# A nanobody against the molybdenum transport protein ModE

The target is the molybdenum transport protein ModE from Gammaproteobacteria, possibly a single domain of it.

Target sequence: MKTTARNQFTGTIEAIQTGATNDEVIIDIGHGLEIVAGITQGSTRRLDLSVGQEVIALIKAPWIILAEDTDEYEFSTRNQFSTTVSAVKTGAVNSEIFVKTEEGIELVAIVTNESVENLDLKEGQKVKALFKAPHVILGVKKA

Starting nanobody, numbered sequentially rather than by an antibody scheme: EVQLVESGGGVVQPGGSLRLSCVASRIRIRGYDMAWYRQTPGNQRDWLATIFALGHTSYADSVKGRFTVSRDNAKNTVYLQMNSLRPEDTALYYCRDQIDDYWGQGTLVTVSS

Modelled complex:
């Protein structure tokens, strides 16, 4: 599907963890990796989400945070990926940073050019990619 | 410093079984996605199995039904039970913390008659 979100993954719902007002939907995207989406219970019911269902997951590139690879902090985001920078595409104000997991899954982040300088982002650098479960948008095919 | 130490590798005949262990120190594995990989000389590491923080598991097609990943959070240990071993399973087996990207040193498994 074509959208303005630079990150789209097709996956299968592995689990739905029901909360008091929100659900966490666990999506298997292959290769031992998964994405967690935070969805209101109303959306879970409206979309009739169930385990085994194929979905698409959309994440806008500016919503991905790239953090330096240190062991000083643990992060609260449900989505965390250890990655290596595979390309840096410099723009006038912002840069597109392509990162890849050990298993070959690729993510695109958009960061300011100042951030590129501050983190010395370059091809081959290890970074942690972080994004929040509520920022993952799920799509299902209409019946 | 965080350390992952694999053990339990060895020489086994085709059709045999081995249980690998990965003991973590300076990190609690509870709440972390832990995975097993293997590598043969001259090749990239192949993902085999993941046990996620929430307890569910995922397997590569090549090992599904033969390998089982499990964890014991009280012992800070991840296991890989390998059954029905084949000569092509011969490799160096690594444990990895998928969140913080820590790797163990590997344990060698050789399947030969």
């Amino acid at each position: 599907m074509k959208t303005t979100a630079r990150n789209q993954f097709t996956g299968t719902i592995e689990a739905i963890q029901t909360g008091a007002t929100n659900d966490e939907v666990i999506i298997d995207i292959g290769h031992g990796l998964e994405i967690v989406a935070g969805i209101t219970q109303g959306s879970t019911r409206r979309l009739d989400l169930s385990v085994g269902q194929e979905v698409i997951a959309l994440i806008k590139a500016p919503w991905i945070i790239l953090a330096e690879d240190t062991d000083e902090y643990e992060f609260s985001t449900r989505n965390q990926f250890s990655t290596t920078v595979s390309a840096v595409k410099t723009g006038a104000v912002n840069s597109e940073i392509f990162v890849k997991t050990e298993e070959g899954i690729e993510l695109v982040a958009i960061v300011t050019n100042e951030s590129v300088e501050n983190l010395d982002l370059k091809e081959g650098q290890k970074v942690k990619a972080l994004f929040k479960a509520p920022h993952v948008i799920l799509g299902v095919k209409k019946a | 410093e965080v350390q992952l130490v694999e053990s339990g590798g060895g020489v086994v005949q085709p059709g045999g079984s081995l249980r690998l262990s990965c003991v973590a120190s300076r990190i609690r594995i509870r709440g972390y996605d832990m995975a097993w990989y293997r590598q043969t000389p001259g090749n990239q590491r192949d993902w085999l199995a993941t046990i996620f923080a929430l307890g569910h598991t995922s397997y590569a097609d090549s090992v599904k039904g033969r390998f089982t990943v499990s964890r014991d959070n009280a012992k800070n240990t991840v296991y890989l039970q390998m059954n029905s071993l084949r000569p092509e399973d011969t490799a160096l087996y690594y444990c990895r913390d998928q969140i913080d990207d820590y790797w163990g040193q590997g344990t060698l498994v050789t399947v030969s008659s």

Every structure here is computed, and each verdict on binding comes from assessing a modelled interface, not from measurement.

## The CDR2 and CDR3 loops

Round 1 makes the swap His56Lys in the binder's CDR2. The starting design, our first reference, has no reliable docked position, so the histidine has no known partners. The swap is predicted to diminish binding. The variant is no easier to place, so contacts offer no explanation.

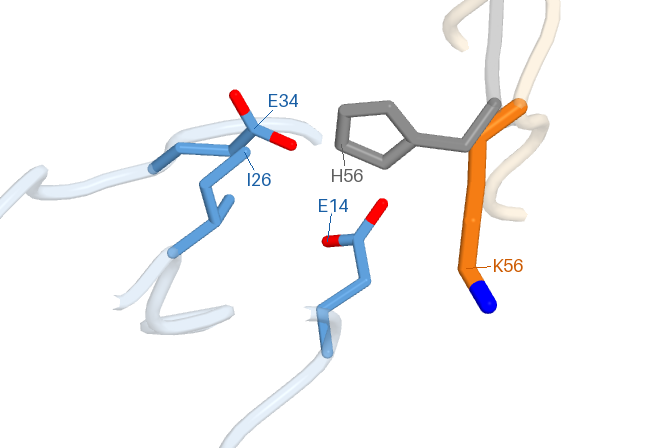
His56Lys near target Glu14, Ile26 and Glu34, with the old side chain gray, the new one orange and target residues blue. In every panel, a dashed line is a polar contact in that particular model; only those that persist from model to model count as bonds in the text.

Round 2 tries Ile99Pro in CDR3, where the isoleucine's contacts are likewise unknown. Predicted binding is about the same. Proline restricts the backbone and removes its NH, but the docking remains uncertain and the reference stays.

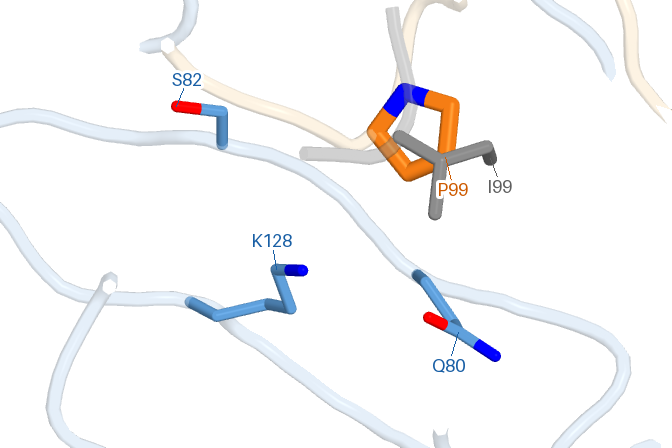
Ile99Pro near target Gln80, Ser82 and Lys128.

Round 3 combines Thr50Ser + Ser58Leu + Asp101Tyr, at CDR2 and CDR3 positions with no established partners. This design is predicted to bind worse. It still lacks a trustworthy pose, and no single swap can be blamed.

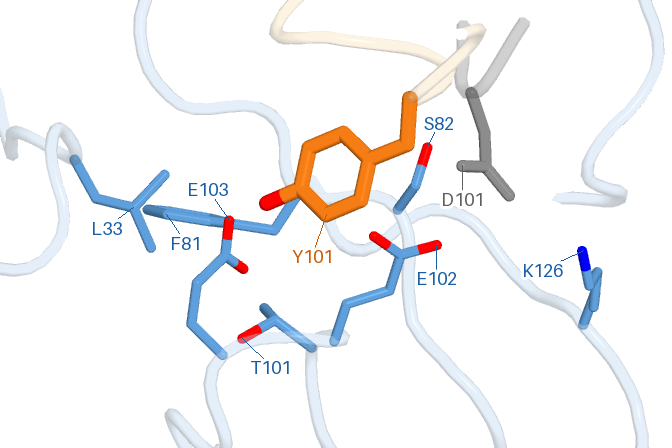
Asp101Tyr near target Leu33, Ser82, Glu103 and Lys126.

Round 4 tests Arg96Lys, replacing a CDR3 arginine whose contacts cannot yet be assigned. The change is predicted to diminish binding. Lysine keeps the charge with less reach and fewer hydrogen-bond donors, although without a settled complex we cannot tell whether that matters.

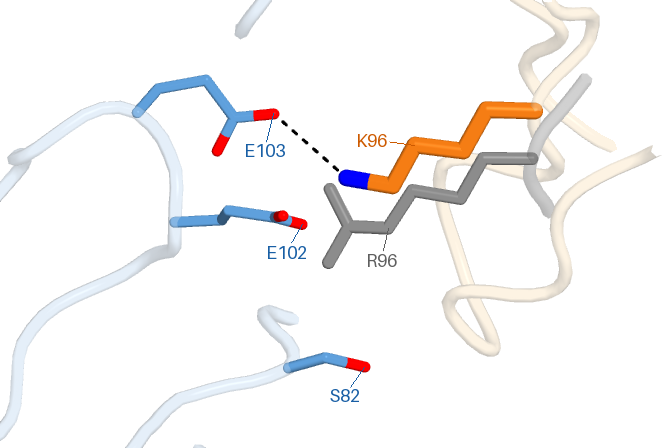
Arg96Lys near target Ser82, Glu102 and Glu103.

Round 5 makes Thr50Asp alone, again with no defined contacts for the CDR2 threonine. The variant is predicted to bind worse. It adds a negative charge, but its placement is too doubtful to suggest a cause.

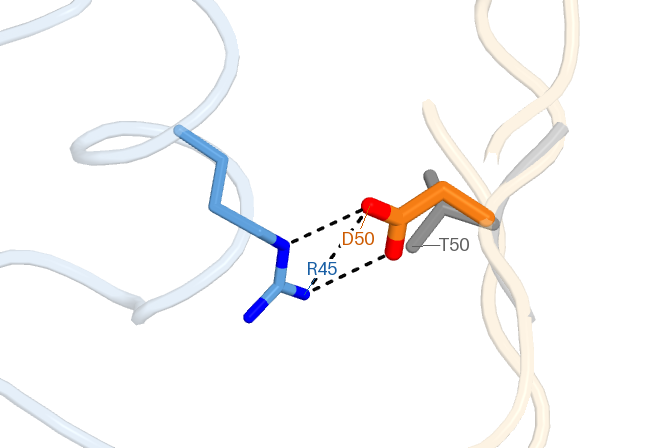
Thr50Asp near target Arg45, with the old binder laid onto the new pose.

Round 6 brings Phe52Ile + Thr57Val + Asp101Glu, altering CDR2 and CDR3 residues that have no dependable partners. Together they are predicted to diminish binding. No convincing pose emerges, and the starting design remains the reference.

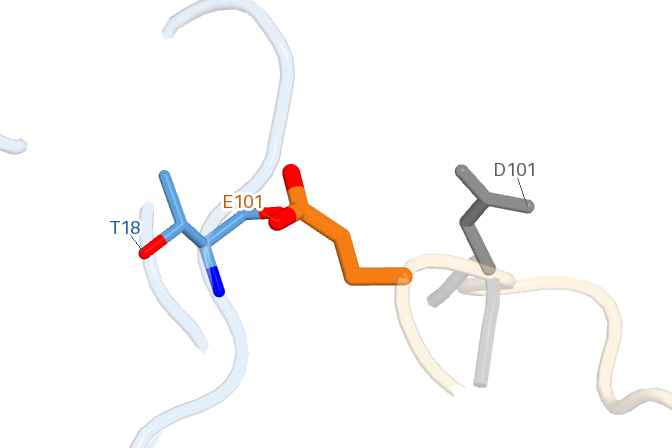
Asp101Glu near target Thr18, with the old binder laid onto the new pose.

Round 7 reverses a CDR3 charge with Asp100Arg; the aspartate has no assignable contacts. The swap is predicted to boost binding greatly, and this design becomes the reference. The nanobody now docks in a definable position, yet its Arg100 makes no lasting contact with the target. The site is rich in acidic residues, so a more favorable overall charge is a plausible reason, as is a change in loop shape.

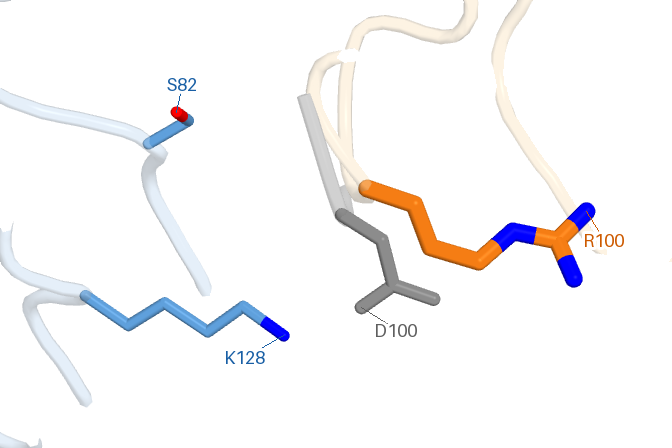
Asp100Arg near target Ser82 and Lys128.

## CDR2 and the target's strands

Round 8 introduces Asp33Asn + Leu54His + Ser58Ala. The binder's Asp33, in CDR1, has no regular partner. In CDR2, Leu54 grazes target Gln17 and Ile26, and Ser58 grazes target Asp28 and Gly32. The combination is predicted to bind better, and all three swaps are carried forward.

The new His54 rests against target Ile26 and hydrogen-bonds to target Glu34, while Asn33 only brushes that glutamate and Ala58 brushes target Gly32. Binder His56 leaves target Glu34 to hydrogen-bond with target Glu14. The backbone of binder Ile99 gains hydrogen bonds to target Ser82 and Lys128, as binder Asp101 loses its bond to that serine. Removing an acid and adding a donor near the glutamates may help, but the credit belongs to the set.

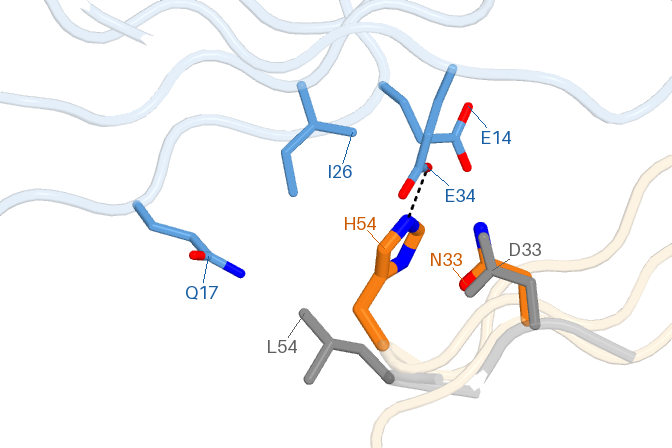
Leu54His and Asp33Asn near target Glu14, Gln17, Ile26 and Glu34.

Round 9 follows with His54Thr, replacing the ring that lies on target Ile26 and bonds to target Glu34. Predicted binding is essentially unchanged, and the reference keeps histidine. Threonine makes only glancing contact with target Glu14 and Gln17, which suggests that the histidine's contacts are dispensable.

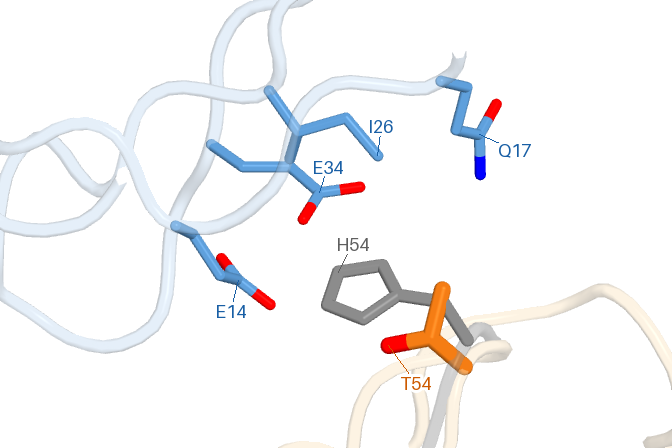
His54Thr near target Glu14, Gln17, Ile26 and Glu34.

Round 10 makes Phe52Arg in CDR2, where the phenylalanine lies against target Gly32, Leu33 and Glu34. The swap is predicted to boost binding and joins the reference.

Arginine forms salt bridges with target Glu14, Asp28 and Glu34, packs against both glutamates, and hydrogen-bonds to the backbone of target Gly32 and Leu33. Binder Trp47 and Gln98 gain hydrogen bonds to the backbone of target His31, and Gln98 settles against target Leu33. In exchange, binder Thr50 loses its bond to the backbone of target Gly32, His54 its bond to target Glu34, and Ile99 its packing with target Gln80. The likely lesson is that clustered carboxylates and backbone carbonyls suit a positive group with several donors better than a nonpolar ring.

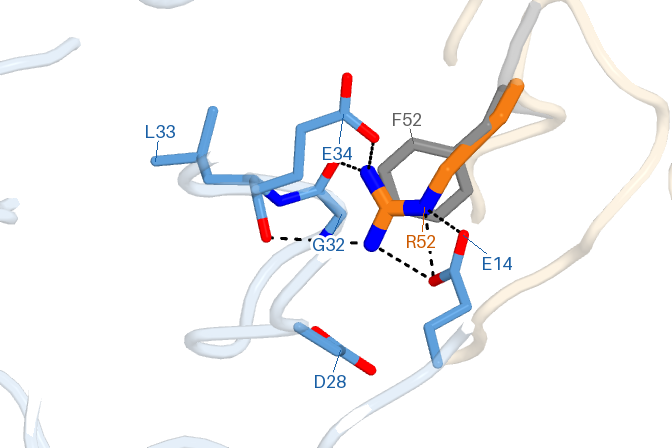
Phe52Arg among target Glu14, Asp28, Gly32, Leu33 and Glu34.

## Across the three binding loops

Round 11 tests Ile29Arg, at a CDR1 residue that makes no consistent contact with the target. The variant is predicted to bind worse. The arginine finds no partner either, and binder Tyr32 loses its hydrogen bond to target Glu74. Isoleucine may help shape CDR1; added positive charge is evidently not favored everywhere.

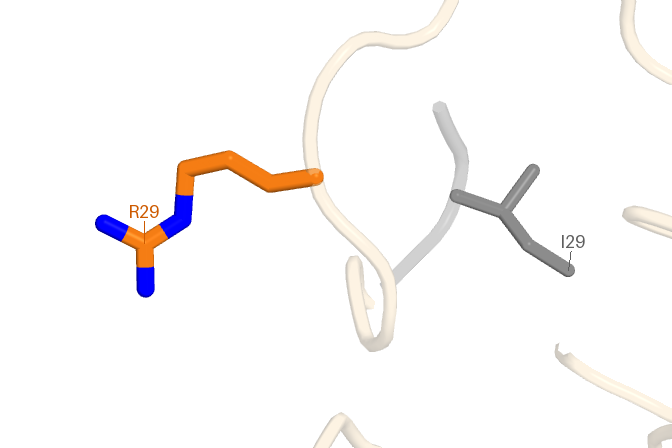
Ile29Arg, with the old binder laid onto the new pose and no target residue close enough to draw.

Round 12 makes Arg96Asn in CDR3, where the arginine forms a salt bridge with target Glu103. This is predicted to diminish binding sharply. Asparagine has no stable hold on the target. Binder Gln98 loses its contacts with target Leu33 and Glu103, and the backbone of binder Ile99 lets go of target Lys128. A new hydrogen bond from binder Asn33 to target Glu34 and packing of Ile99 against target Gln80 do not compensate.

The arginine probably anchors CDR3. Lysine also fared worse in round 4, albeit without a reliable pose, so arginine's shape may matter along with its charge.

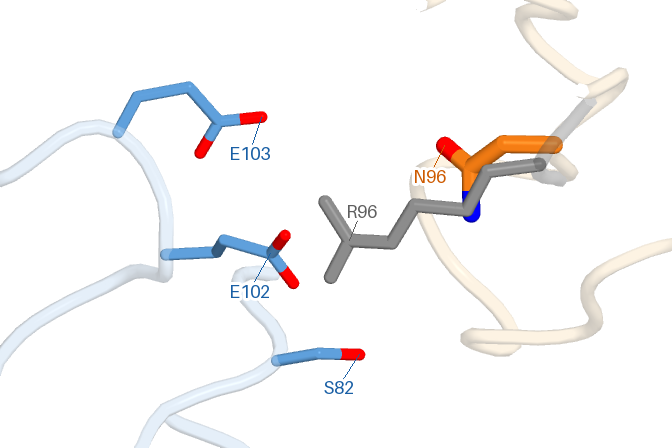
Arg96Asn near target Ser82, Glu102 and Glu103.

Round 13 combines Ile29Arg + Arg30Ser + Thr57Leu, at CDR1 and CDR2 positions that do not regularly touch the target. The resulting design is predicted to bind worse. The replacements also stay out of contact, while binder Gln98 loses its bond to the backbone of target His31 and its packing with target Leu33. The effect seems indirect. Ile29Arg is unfavorable alone, so the other swaps cannot be judged.

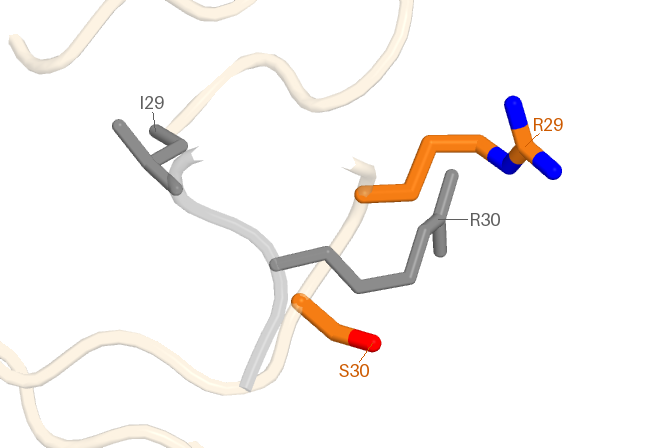
Ile29Arg and Arg30Ser, with the old binder laid onto the new pose and no target residue within drawing distance.

Round 14 tries Thr50Leu + Arg52Tyr + Tyr102Gly. In CDR2, Thr50 sits against target Gly32, and Arg52 engages target Glu14, Asp28, Glu34 and the nearby backbone. In CDR3, Tyr102 packs against and hydrogen-bonds to target Asp71. The variant is predicted to bind far worse, and it can no longer be docked reliably. Given round 10, losing the arginine probably contributes, but the three effects cannot be separated.

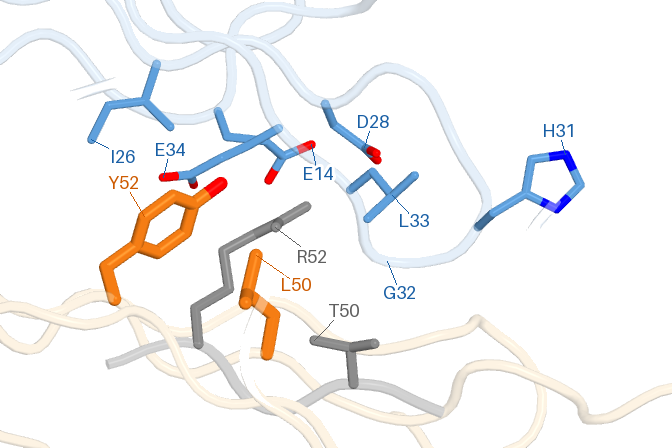
Arg52Tyr and Thr50Leu near target Glu14, Asp28, Gly32, Leu33 and Glu34.

## Along CDR3

Round 15 shortens a side chain with Ile99Ala. The isoleucine's backbone hydrogen-bonds to target Ser82 and Lys128. The swap is predicted to diminish binding. Alanine keeps those bonds and binder Asn33 gains one to target Glu34, but binder Gln98 comes away from target Leu33. A larger or more constraining residue may steady the loop, which would fit proline's neutral result in the poorly defined complex of round 2.

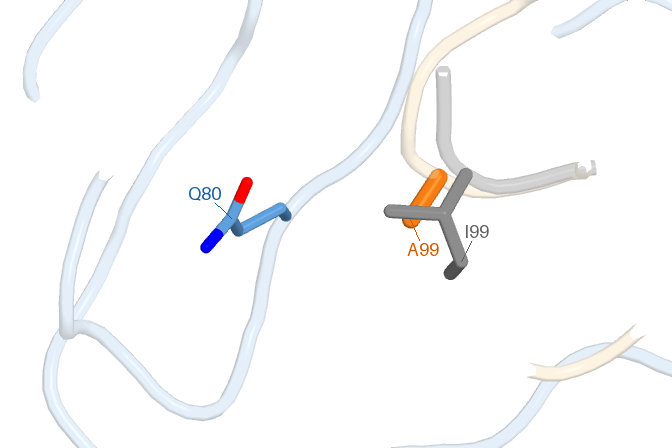
Ile99Ala near target Gln80.

Round 16 makes Tyr102Trp, replacing the binder tyrosine that lies against target Asp71 and hydrogen-bonds to it. Predicted binding holds about level, and tyrosine stays in the reference. Tryptophan keeps the packing without the hydrogen bond, so the aromatic surface may matter more than the hydroxyl.

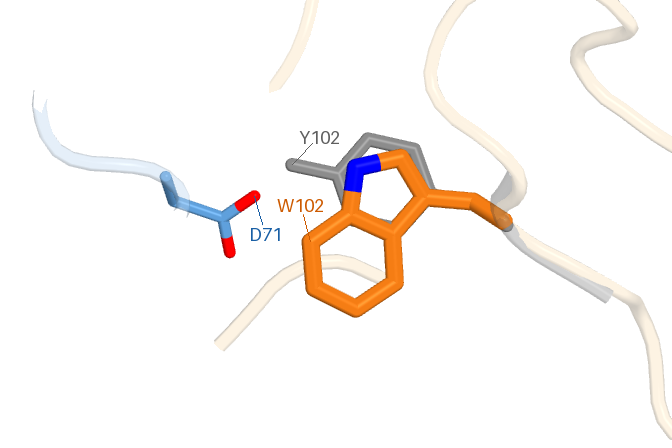
Tyr102Trp beside target Asp71.

Round 17 tests Tyr102Arg on the same tyrosine, with its packing and hydrogen bond to target Asp71. This design is predicted to bind worse. Arginine forms a salt bridge with the aspartate but loses the packing, and binder Gln98 leaves target Leu33 while binder Ile99 meets target Gln80. A flexible ion pair seems a poor substitute for a ring here.

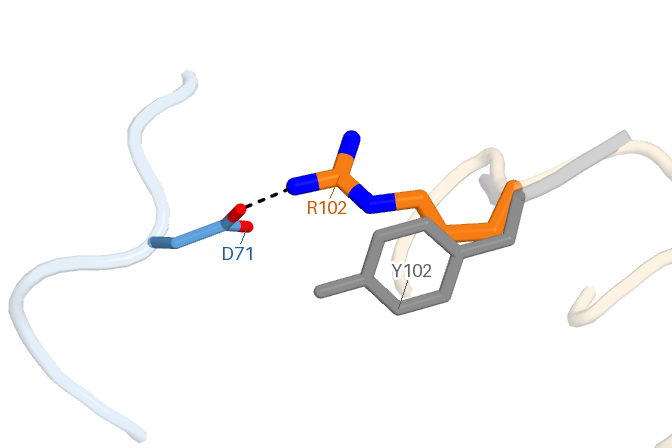
Tyr102Arg beside target Asp71.

## What this target wants from a binder

The best design overall is the reference from round 10, carrying Asp33Asn + Phe52Arg + Leu54His + Ser58Ala + Asp100Arg. It is predicted to bind far better than the start, although its modelled interface is only moderately certain.

Final sequence: EVQLVESGGGVVQPGGSLRLSCVASRIRIRGYNMAWYRQTPGNQRDWLATIRAHGHTAYADSVKGRFTVSRDNAKNTVYLQMNSLRPEDTALYYCRDQIRDYWGQGTLVTVSS

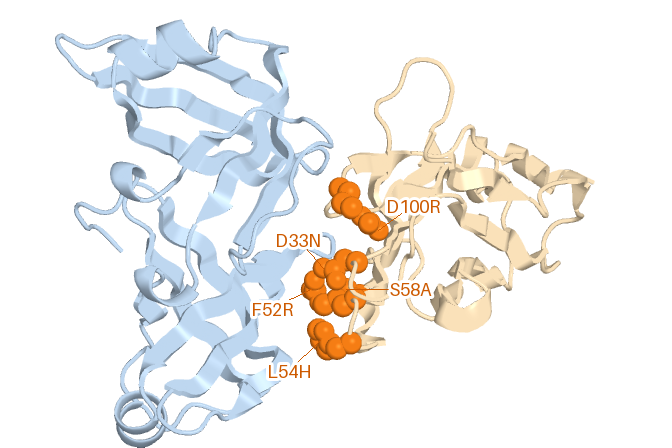
The final complex, with the target pale blue, the binder pale orange and the side chains that differ from the start as orange spheres.

The predictions favor well-placed arginines on this acidic surface: binder position 52 facing target Glu14, Asp28 and Glu34, and position 96 facing target Glu103. They also strongly prefer arginine to aspartate at binder position 100, despite its lack of steady contact. Binder position 102 does best with an aromatic ring against target Asp71, position 99 prefers isoleucine to alanine, and position 54 accepts histidine or threonine.

Around these sites, binder Gln98 links target His31, Leu33 and Glu103. Its packing with Leu33 disappears in several variants predicted to bind worse, so it looks worth preserving. Binder Asp101 pairs with target Lys126, though it sits close to the like charge of target Asp69. The binder's framework contributes too, in contacts that no swap tests: Tyr37 and Trp47 meet target Glu103, Trp47 also covers target His31 and Gly32, and Arg45 and Trp103 meet target Glu102.

The predictions argue against replacing binder Arg52 or Arg96, trimming Ile99 to alanine, or putting arginine at binder positions 29 or 102. They favor positive charge at particular sites, with the packing of the surrounding loops left intact.